Side-chain choices for a minibinder against a bacterial secreted protein

The target is a putative secreted protein from bacteria, or possibly one domain of it. Its site spans several beta strands and neighbouring loops, mixing tyrosines with polar and charged side chains.

Target sequence: MRVFAALSGLALLCSTFASAQFQRGFSVDFTDCTEFAGEGPISYAAAAPLVPHGFTIARSATGEANIVVRATNCSKVTVDGALPQPTVLSQIGINIVPPDGTGDINNYTLIYVSNNPLLVTAFIGAGLPAHYDPQLTYEYTAPASGNGNLYVSAGALDLTRYTIYGPETAPPPNSAVPFLANWWYAPGTFFGTAVMRQQTLFPKISFGGSGVTLYTSLNSLLGKLIGGNTFSNYSALALRGVYPAAHMEVTVSR

Starting binder, 65 residues, with two helices at the site: MKSKEEEYFDDKDEAQENFDRNEKGLQEYKKEGLLTEEEFKEGLVALLDSDMTDEEYYDRFLANK

Predicted complex (target, then binder):
Amino acid sequence: MRVFAALSGLALLCSTFASAQFQRGFSVDFTDCTEFAGEGPISYAAAAPLVPHGFTIARSATGEANIVVRATNCSKVTVDGALPQPTVLSQIGINIVPPDGTGDINNYTLIYVSNNPLLVTAFIGAGLPAHYDPQLTYEYTAPASGNGNLYVSAGALDLTRYTIYGPETAPPPNSAVPFLANWWYAPGTFFGTAVMRQQTLFPKISFGGSGVTLYTSLNSLLGKLIGGNTFSNYSALALRGVYPAAHMEVTVSR
Amino acid sequence: MKSKEEEYFDDKDEAQENFDRNEKGLQEYKKEGLLTEEEFKEGLVALLDSDMTDEEYYDRFLANK
Repeated sequence: MRVFAALSGLALLCSTFASAQFQRGFSVDFTDCTEFAGEGPISYAAAAPLVPHGFTIARSATGEANIVVRATNCSKVTVDGALPQPTVLSQIGINIVPPDGTGDINNYTLIYVSNNPLLVTAFIGAGLPAHYDPQLTYEYTAPASGNGNLYVSAGALDLTRYTIYGPETAPPPNSAVPFLANWWYAPGTFFGTAVMRQQTLFPKISFGGSGVTLYTSLNSLLGKLIGGNTFSNYSALALRGVYPAAHMEVTVSR
Repeated sequence: MKSKEEEYFDDKDEAQENFDRNEKGLQEYKKEGLLTEEEFKEGLVALLDSDMTDEEYYDRFLANK
């Protein structure tokens, strides 16, 4: 059977008869969202121990890995169609070679944090140790009235805390495009035949510019990964995203 | 009399409240023009430094604005 991750349709069909996969996934609908997404070079040696051998870190021509930093604020999020609520989330990851040849971006997940307890619980139940942060903050101030137009404050208690701060530019009108993002995780790394894919389809996302800096503690996992307490070199990608809707399918296969 | 577990939990709640207060204060001072961009960025770094007491943070970034 040809495994073709052309699941561009939102068909929630079970895998075909040949599938031996255990289906522990869930789906998420996002409504009226804004986000930051940034990608830039970091030390391969710092990133490599954090990514399981089953994934291939995407490397620049000069051999660097890329950190991926994302934060999203949505007016409404539902998990398996239930309990709509305003939601903020943030993710940190490492850019990887697409494991199934799909997606406009593919990342291995290192940190997933949200103020939505249902979303966090669903991820934990599927094997990703997501962090519940009820204090997770996402604020955006229009550029016409000051400095530091995006402010994100994120953390897990006693693990890693970080701030994303800086100017962003609204997308041009009539600029929406489709986009497909895959985030990956391998639950249980040394017995880990399980692989999680978090595939998010954005039918109409518009992109503005972003000039933010990531701030963290030197002694945190994130500080060690970036080699300091700040990171701003988002030379591969630095975007403010705006979209009316997105749909994420989380699947776990063995 | 509080148990050791209740005492620990109370201390953790206080630390979180103090972090939130200092973070909010730093942001408000920036919005009011009481901090330069450089001072604000230094305050962000220091806010993430768990070794600074709340009084030290307040005195350094907030008290004389």

All structures and binding effects here are a computer model's informed guesses, not measurements. Each candidate is built from and compared with the parent sequence, the best design so far.

Q: What is the predicted effect of Phe19Glu+Lys41Ser on binding?

A: Negative, so the parent sequence stays. In the parent, Phe19 on the first helix rests against target Arg161, and Lys41 on the second against target Tyr215. Both substitutions remove nonpolar surface, a plausible cost, but the candidate has no reliable placement to confirm this.

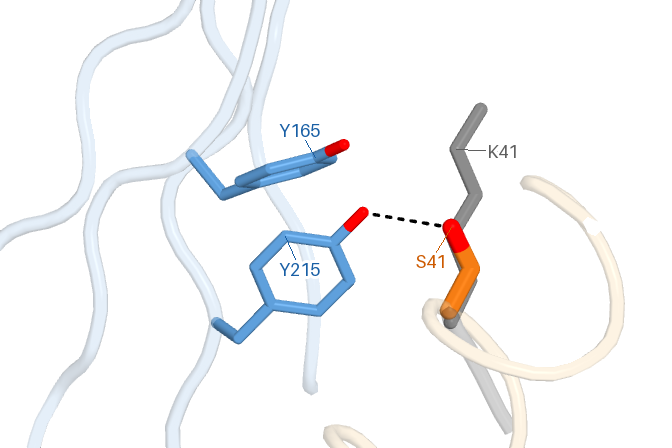
Lys41Ser near target Tyr165 and Tyr215, with the old side chain gray, the new one orange and target residues blue. The close-ups each come from a single predicted structure, whose polar contacts are dashed; only those that persist from model to model count as bonds in the text.

Q: Following Phe19Glu+Phe40Leu, how does the binder compare with the parent sequence?

A: It is predicted to bind far worse and is dropped. Binder Phe40 normally lies against target Tyr151 and Tyr165. Removing its ring along with that of Phe19 probably weakens packing on both helices, though the new contacts are uncertain.

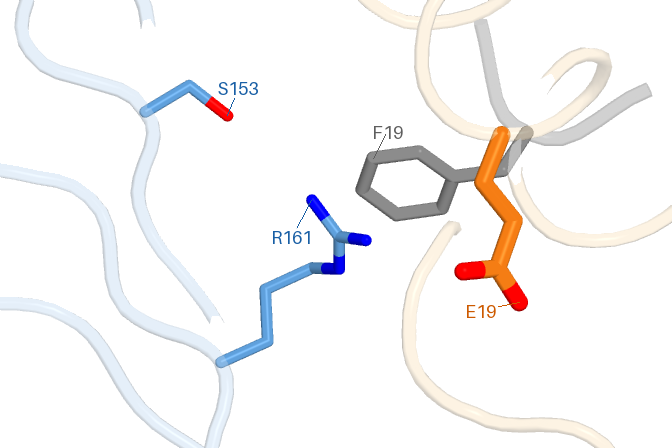
Phe19Glu, overlaid on the parent's pose, near target Ser153 and Arg161.

Q: Does Tyr8Gln+Leu44Phe outperform the parent sequence?

A: No, it falls far short in the prediction. Binder Tyr8 only grazes target Asp158, whereas Leu44 nestles among target Tyr151, Thr163, Tyr165 and Tyr215. A rigid ring may crowd that space, but no dependable complex emerges, and neither substitution is tested alone.

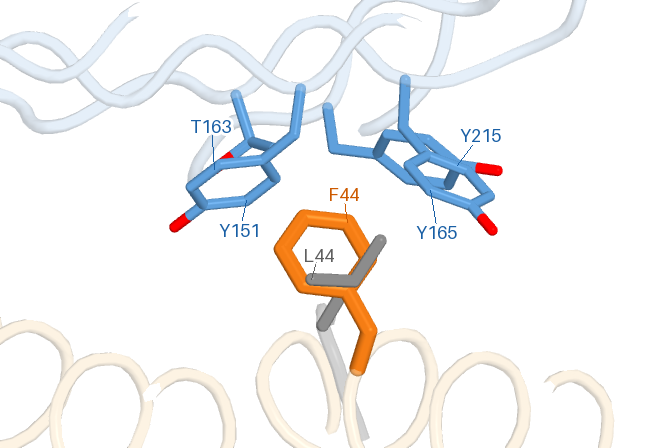
Leu44Phe among target Tyr151, Thr163, Tyr165 and Tyr215.

Q: Is Leu48His worth synthesizing if the goal is tighter binding?

A: Likely yes: predicted binding improves, and this becomes the parent sequence. On the second helix, Leu48 touches target Arg161, Tyr215 and Thr216. Histidine keeps these, reaches target Tyr162, hydrogen-bonds to Thr163 and makes a backbone hydrogen bond with Ser217. Binder Ser50 also gains a hydrogen bond to target Asn219. A flat, polar ring seems to fill this junction of strand and loop more fully.

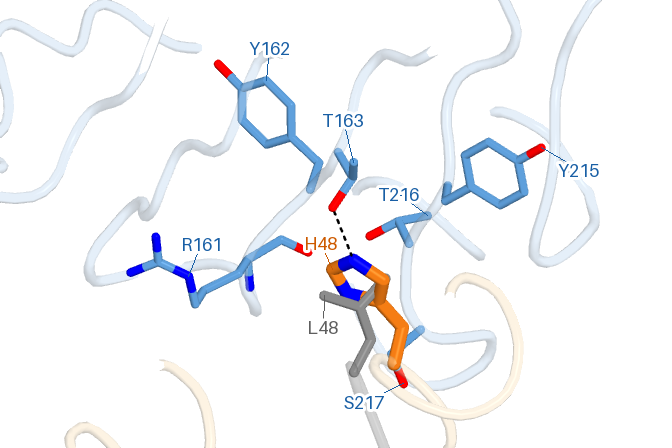
Leu48His with target Arg161, Tyr162, Thr163, Tyr215, Thr216 and Ser217.

Q: With Asp20Ile+Phe40Val swapped in, does the binder hold on any differently?

A: Yes, its modelled hold is far weaker, so the parent remains. Binder Asp20 has only a glancing contact with target Arg161. The likelier problem is that valine is too short to cover target Tyr151 and Tyr165 as Phe40 does, although the candidate's position is unresolved.

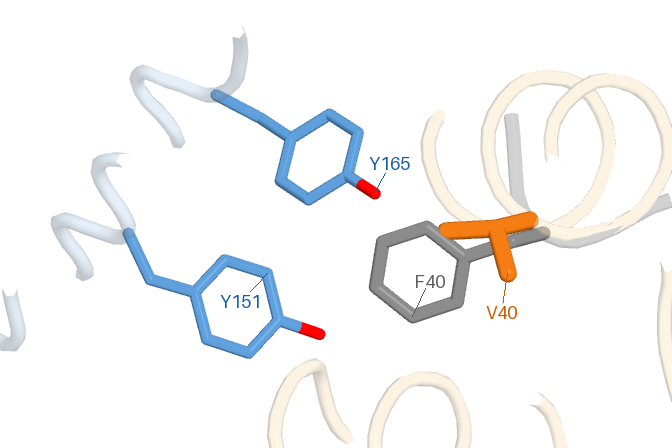
Phe40Val beside target Tyr151 and Tyr165.

Q: Should Glu23Lys be considered a gain-of-binding substitution?

A: No, a large loss is predicted. On the first helix, Glu23 hydrogen-bonds to target Tyr151 and Ser153. Lysine cannot accept hydrogen bonds from their hydroxyls and would bring positive charge near target Arg161. Either could explain why no convincing complex forms.

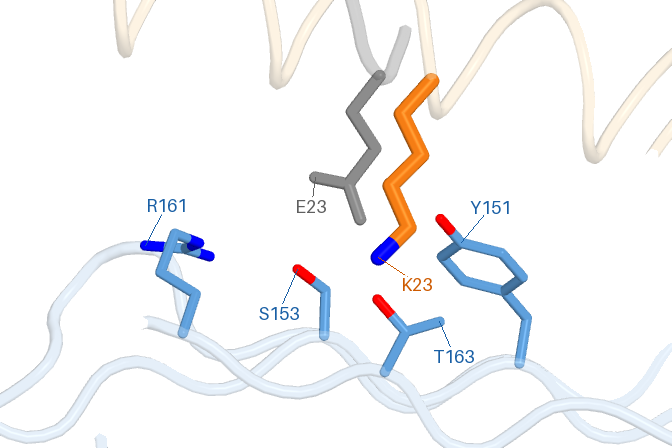
Glu23Lys, overlaid on the parent's pose, near target Tyr151, Ser153 and Arg161.

Q: What is the expected effect of Leu44Phe+His48Met on binding?

A: Strongly negative, and the parent stands. Methionine gives up the histidine ring that hydrogen-bonds to target Thr163, while phenylalanine again adds bulk among the target's tyrosines. The new contacts cannot be trusted, but another poor result with Phe44 suggests that leucine fits better.

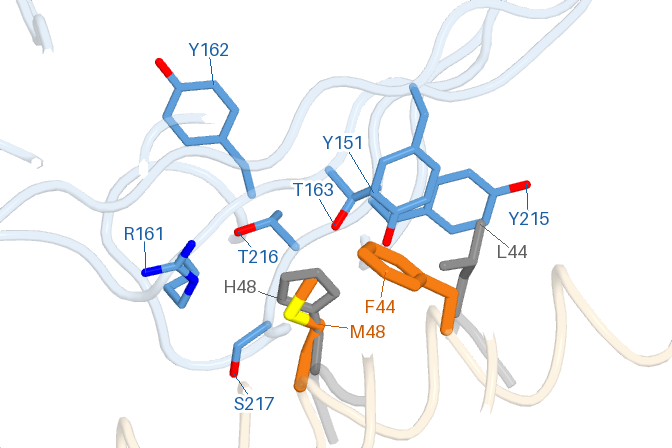
Leu44Phe+His48Met, overlaid on the parent's pose, near target Tyr151, Thr163 and Tyr215.

Q: Following Val45Tyr+His48Leu, how does binding compare with the parent sequence?

A: It is computed to be far worse, with no settled placement. Returning to Leu48 undoes an earlier gain, and tyrosine may be too large where binder Val45 meets target Tyr215. Neither substitution is kept.

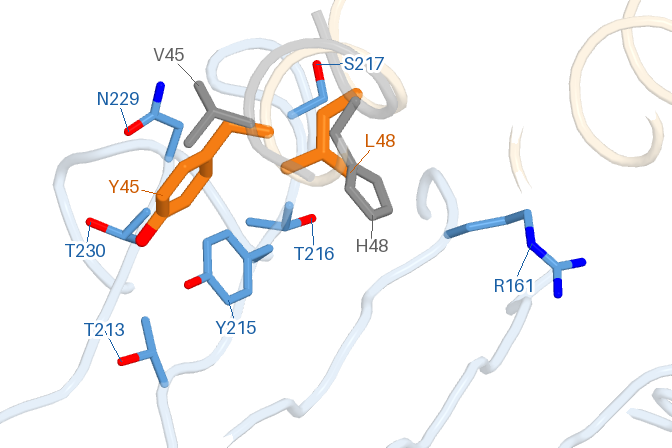
Val45Tyr+His48Leu, overlaid on the parent's pose, near target Arg161, Tyr215 and Asn229.

Q: Is it fair to say that Phe40Lys outperforms the parent sequence?

A: No, it is predicted to underperform by a wide margin. A flexible, charged chain replaces the ring lying against target Tyr151 and Tyr165, and the binder no longer sits reliably on the site. This lone substitution shows that position 40 matters, probably for its broad aromatic surface.

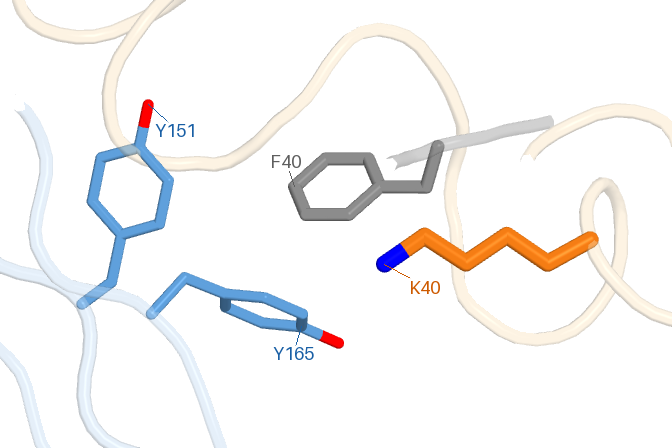
Phe40Lys, overlaid on the parent's pose, beside target Tyr151 and Tyr165.

Q: Is His48Phe+Ser50Pro worth making for tighter binding?

A: Probably not; predicted binding is about the same, and the parent stays. Phe48 touches the same target residues as histidine, without the hydrogen bonds. In the binder's loop, Pro50 loses serine's hydrogen bond to target Asn219. Ring packing may make up for the missing polar contacts.

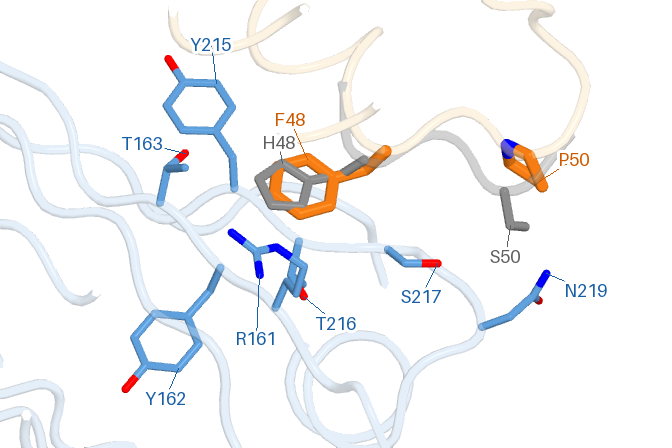
His48Phe+Ser50Pro near target Arg161, Thr163, Tyr215, Ser217 and Asn219.

Q: If we swap in Glu23Ser+Lys41Met, does the binder's hold change?

A: Yes, it loses much of its predicted hold, so neither is retained. Ser23 still hydrogen-bonds to target Tyr151, but no longer packs against it or reaches Ser153. Met41 touches target Tyr165, as lysine does in this parent. Binder Leu44 also loses target Tyr151, and His48 its bond to target Ser217. A new salt bridge from binder Lys31 to target Glu139 apparently cannot compensate.

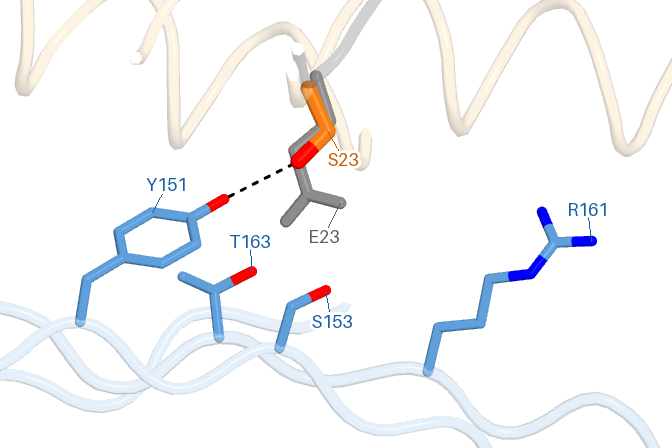
Glu23Ser with target Tyr151, Ser153, Arg161 and Thr163.

Q: Does Gln27Lys+His48Phe count as a gain-of-binding candidate?

A: Yes, it gains predicted binding and becomes the parent sequence. On the first helix, Lys27 keeps glutamine's packing against target Tyr151 and adds a salt bridge to target Glu139. Phe48 trades hydrogen bonds for packing, and binder Ser50 lets go of target Asn219. Since Phe48 brings no net gain alongside Pro50, the salt bridge is a plausible cause, though it is not isolated.

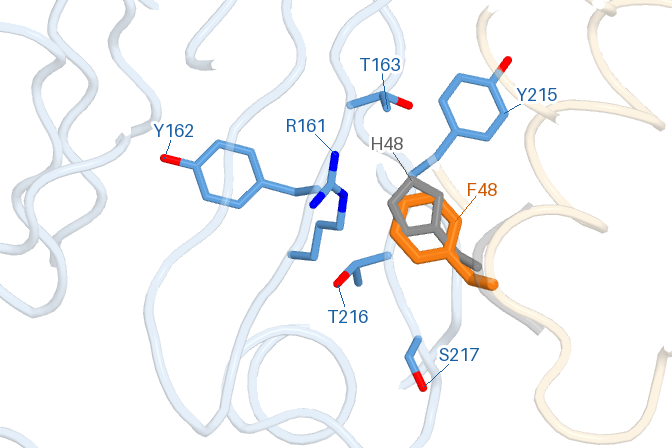
His48Phe with target Arg161, Tyr162, Thr163, Tyr215, Thr216 and Ser217.

Q: What is the modelled effect of Glu17His+Glu23Tyr?

A: Neutral, leaving the parent in place. Binder position 17 makes no lasting contact either way. Tyr23 replaces glutamate's hydrogen bonds with packing against target Ser153 and Thr163. Binder Asp20 now meets target Gln135 and Lys31 pairs with target Glu139, while Leu44 and Phe48 lose target Tyr151 and Thr163, respectively. These changes seem to cancel.

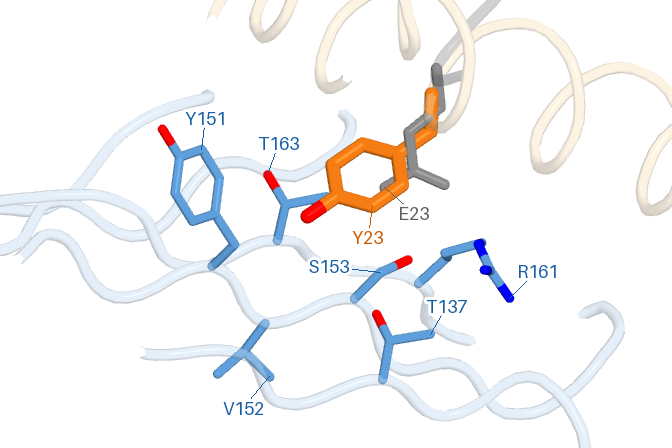
Glu23Tyr near target Tyr151, Ser153, Arg161 and Thr163.

Q: After Asp13Tyr+Ser50Glu, how does the binder compare with the parent sequence?

A: It is expected to bind better and takes over as parent. Neither old residue has a steady target partner. Tyr13 on the first helix now lies against the nonpolar target Leu157, and the longer Glu50 hydrogen-bonds to target Ser217 and Asn219. Both extend the interface over target loops, and either may supply the gain.

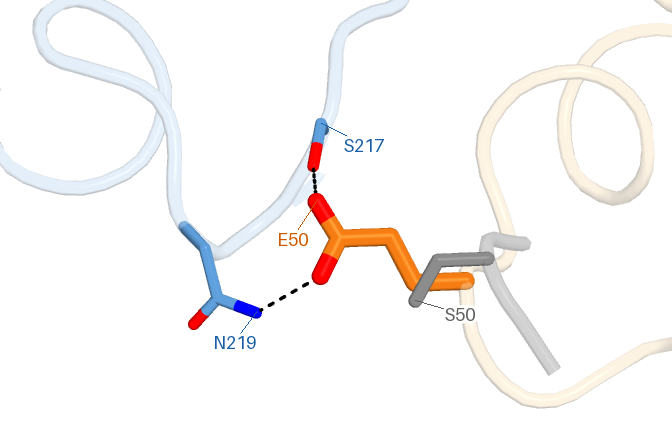
Ser50Glu beside target Ser217 and Asn219.

Q: Does Ala15Asn+Gly25Leu outperform the parent sequence?

A: No, predicted performance is on par, and the parent is kept. Both positions lie on the first helix and make no consistent target contact before or after, which fits the result.

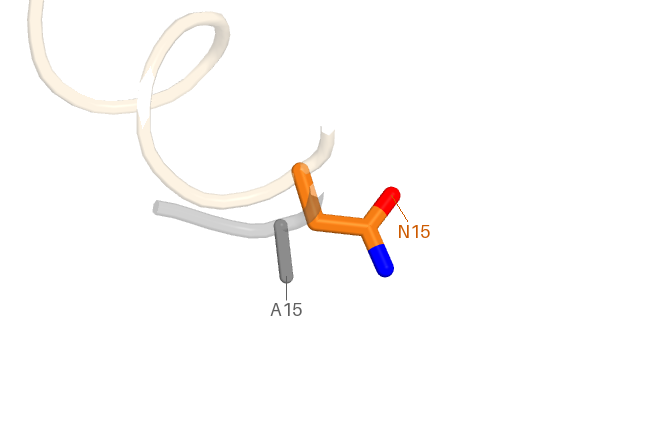
Ala15Asn, with no target residue close enough to draw.

The best design overall carries Asp13Tyr+Gln27Lys+Leu48Phe+Ser50Glu and is predicted to bind far better than the start, with a confidently modelled interface.

Final sequence: MKSKEEEYFDDKYEAQENFDRNEKGLKEYKKEGLLTEEEFKEGLVALFDEDMTDEEYYDRFLANK

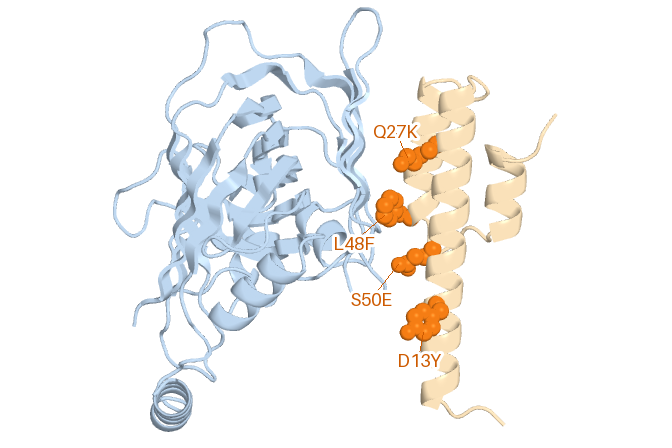
The final complex, target pale blue and binder pale orange, with side chains that differ from the start as orange spheres.

The predictions favor a nonpolar face on the second helix: aromatic Phe40 against target Tyr151 and Tyr165, with aliphatic Leu44 and Val45 against target Tyr215. Binder position 48 does best with a ring, histidine or phenylalanine, between the target's Arg161 and Tyr215.

Around that core, they favor binder Phe19 against target Arg161, Glu23 bonding to target Tyr151 and Ser153, and a positive Lys27 facing target Glu139. Tyrosine also appears tolerated at binder position 23. At the edges, the favored design places Tyr13 on target Leu157 and Glu50 beside target Ser217 and Asn219.

They argue most directly against lysine at binder position 23 or 40. On the less certain evidence of paired substitutions, they also discourage smaller aliphatic residues at 40, aromatic bulk at 44 or 45, glutamate at 19 and serine at 23.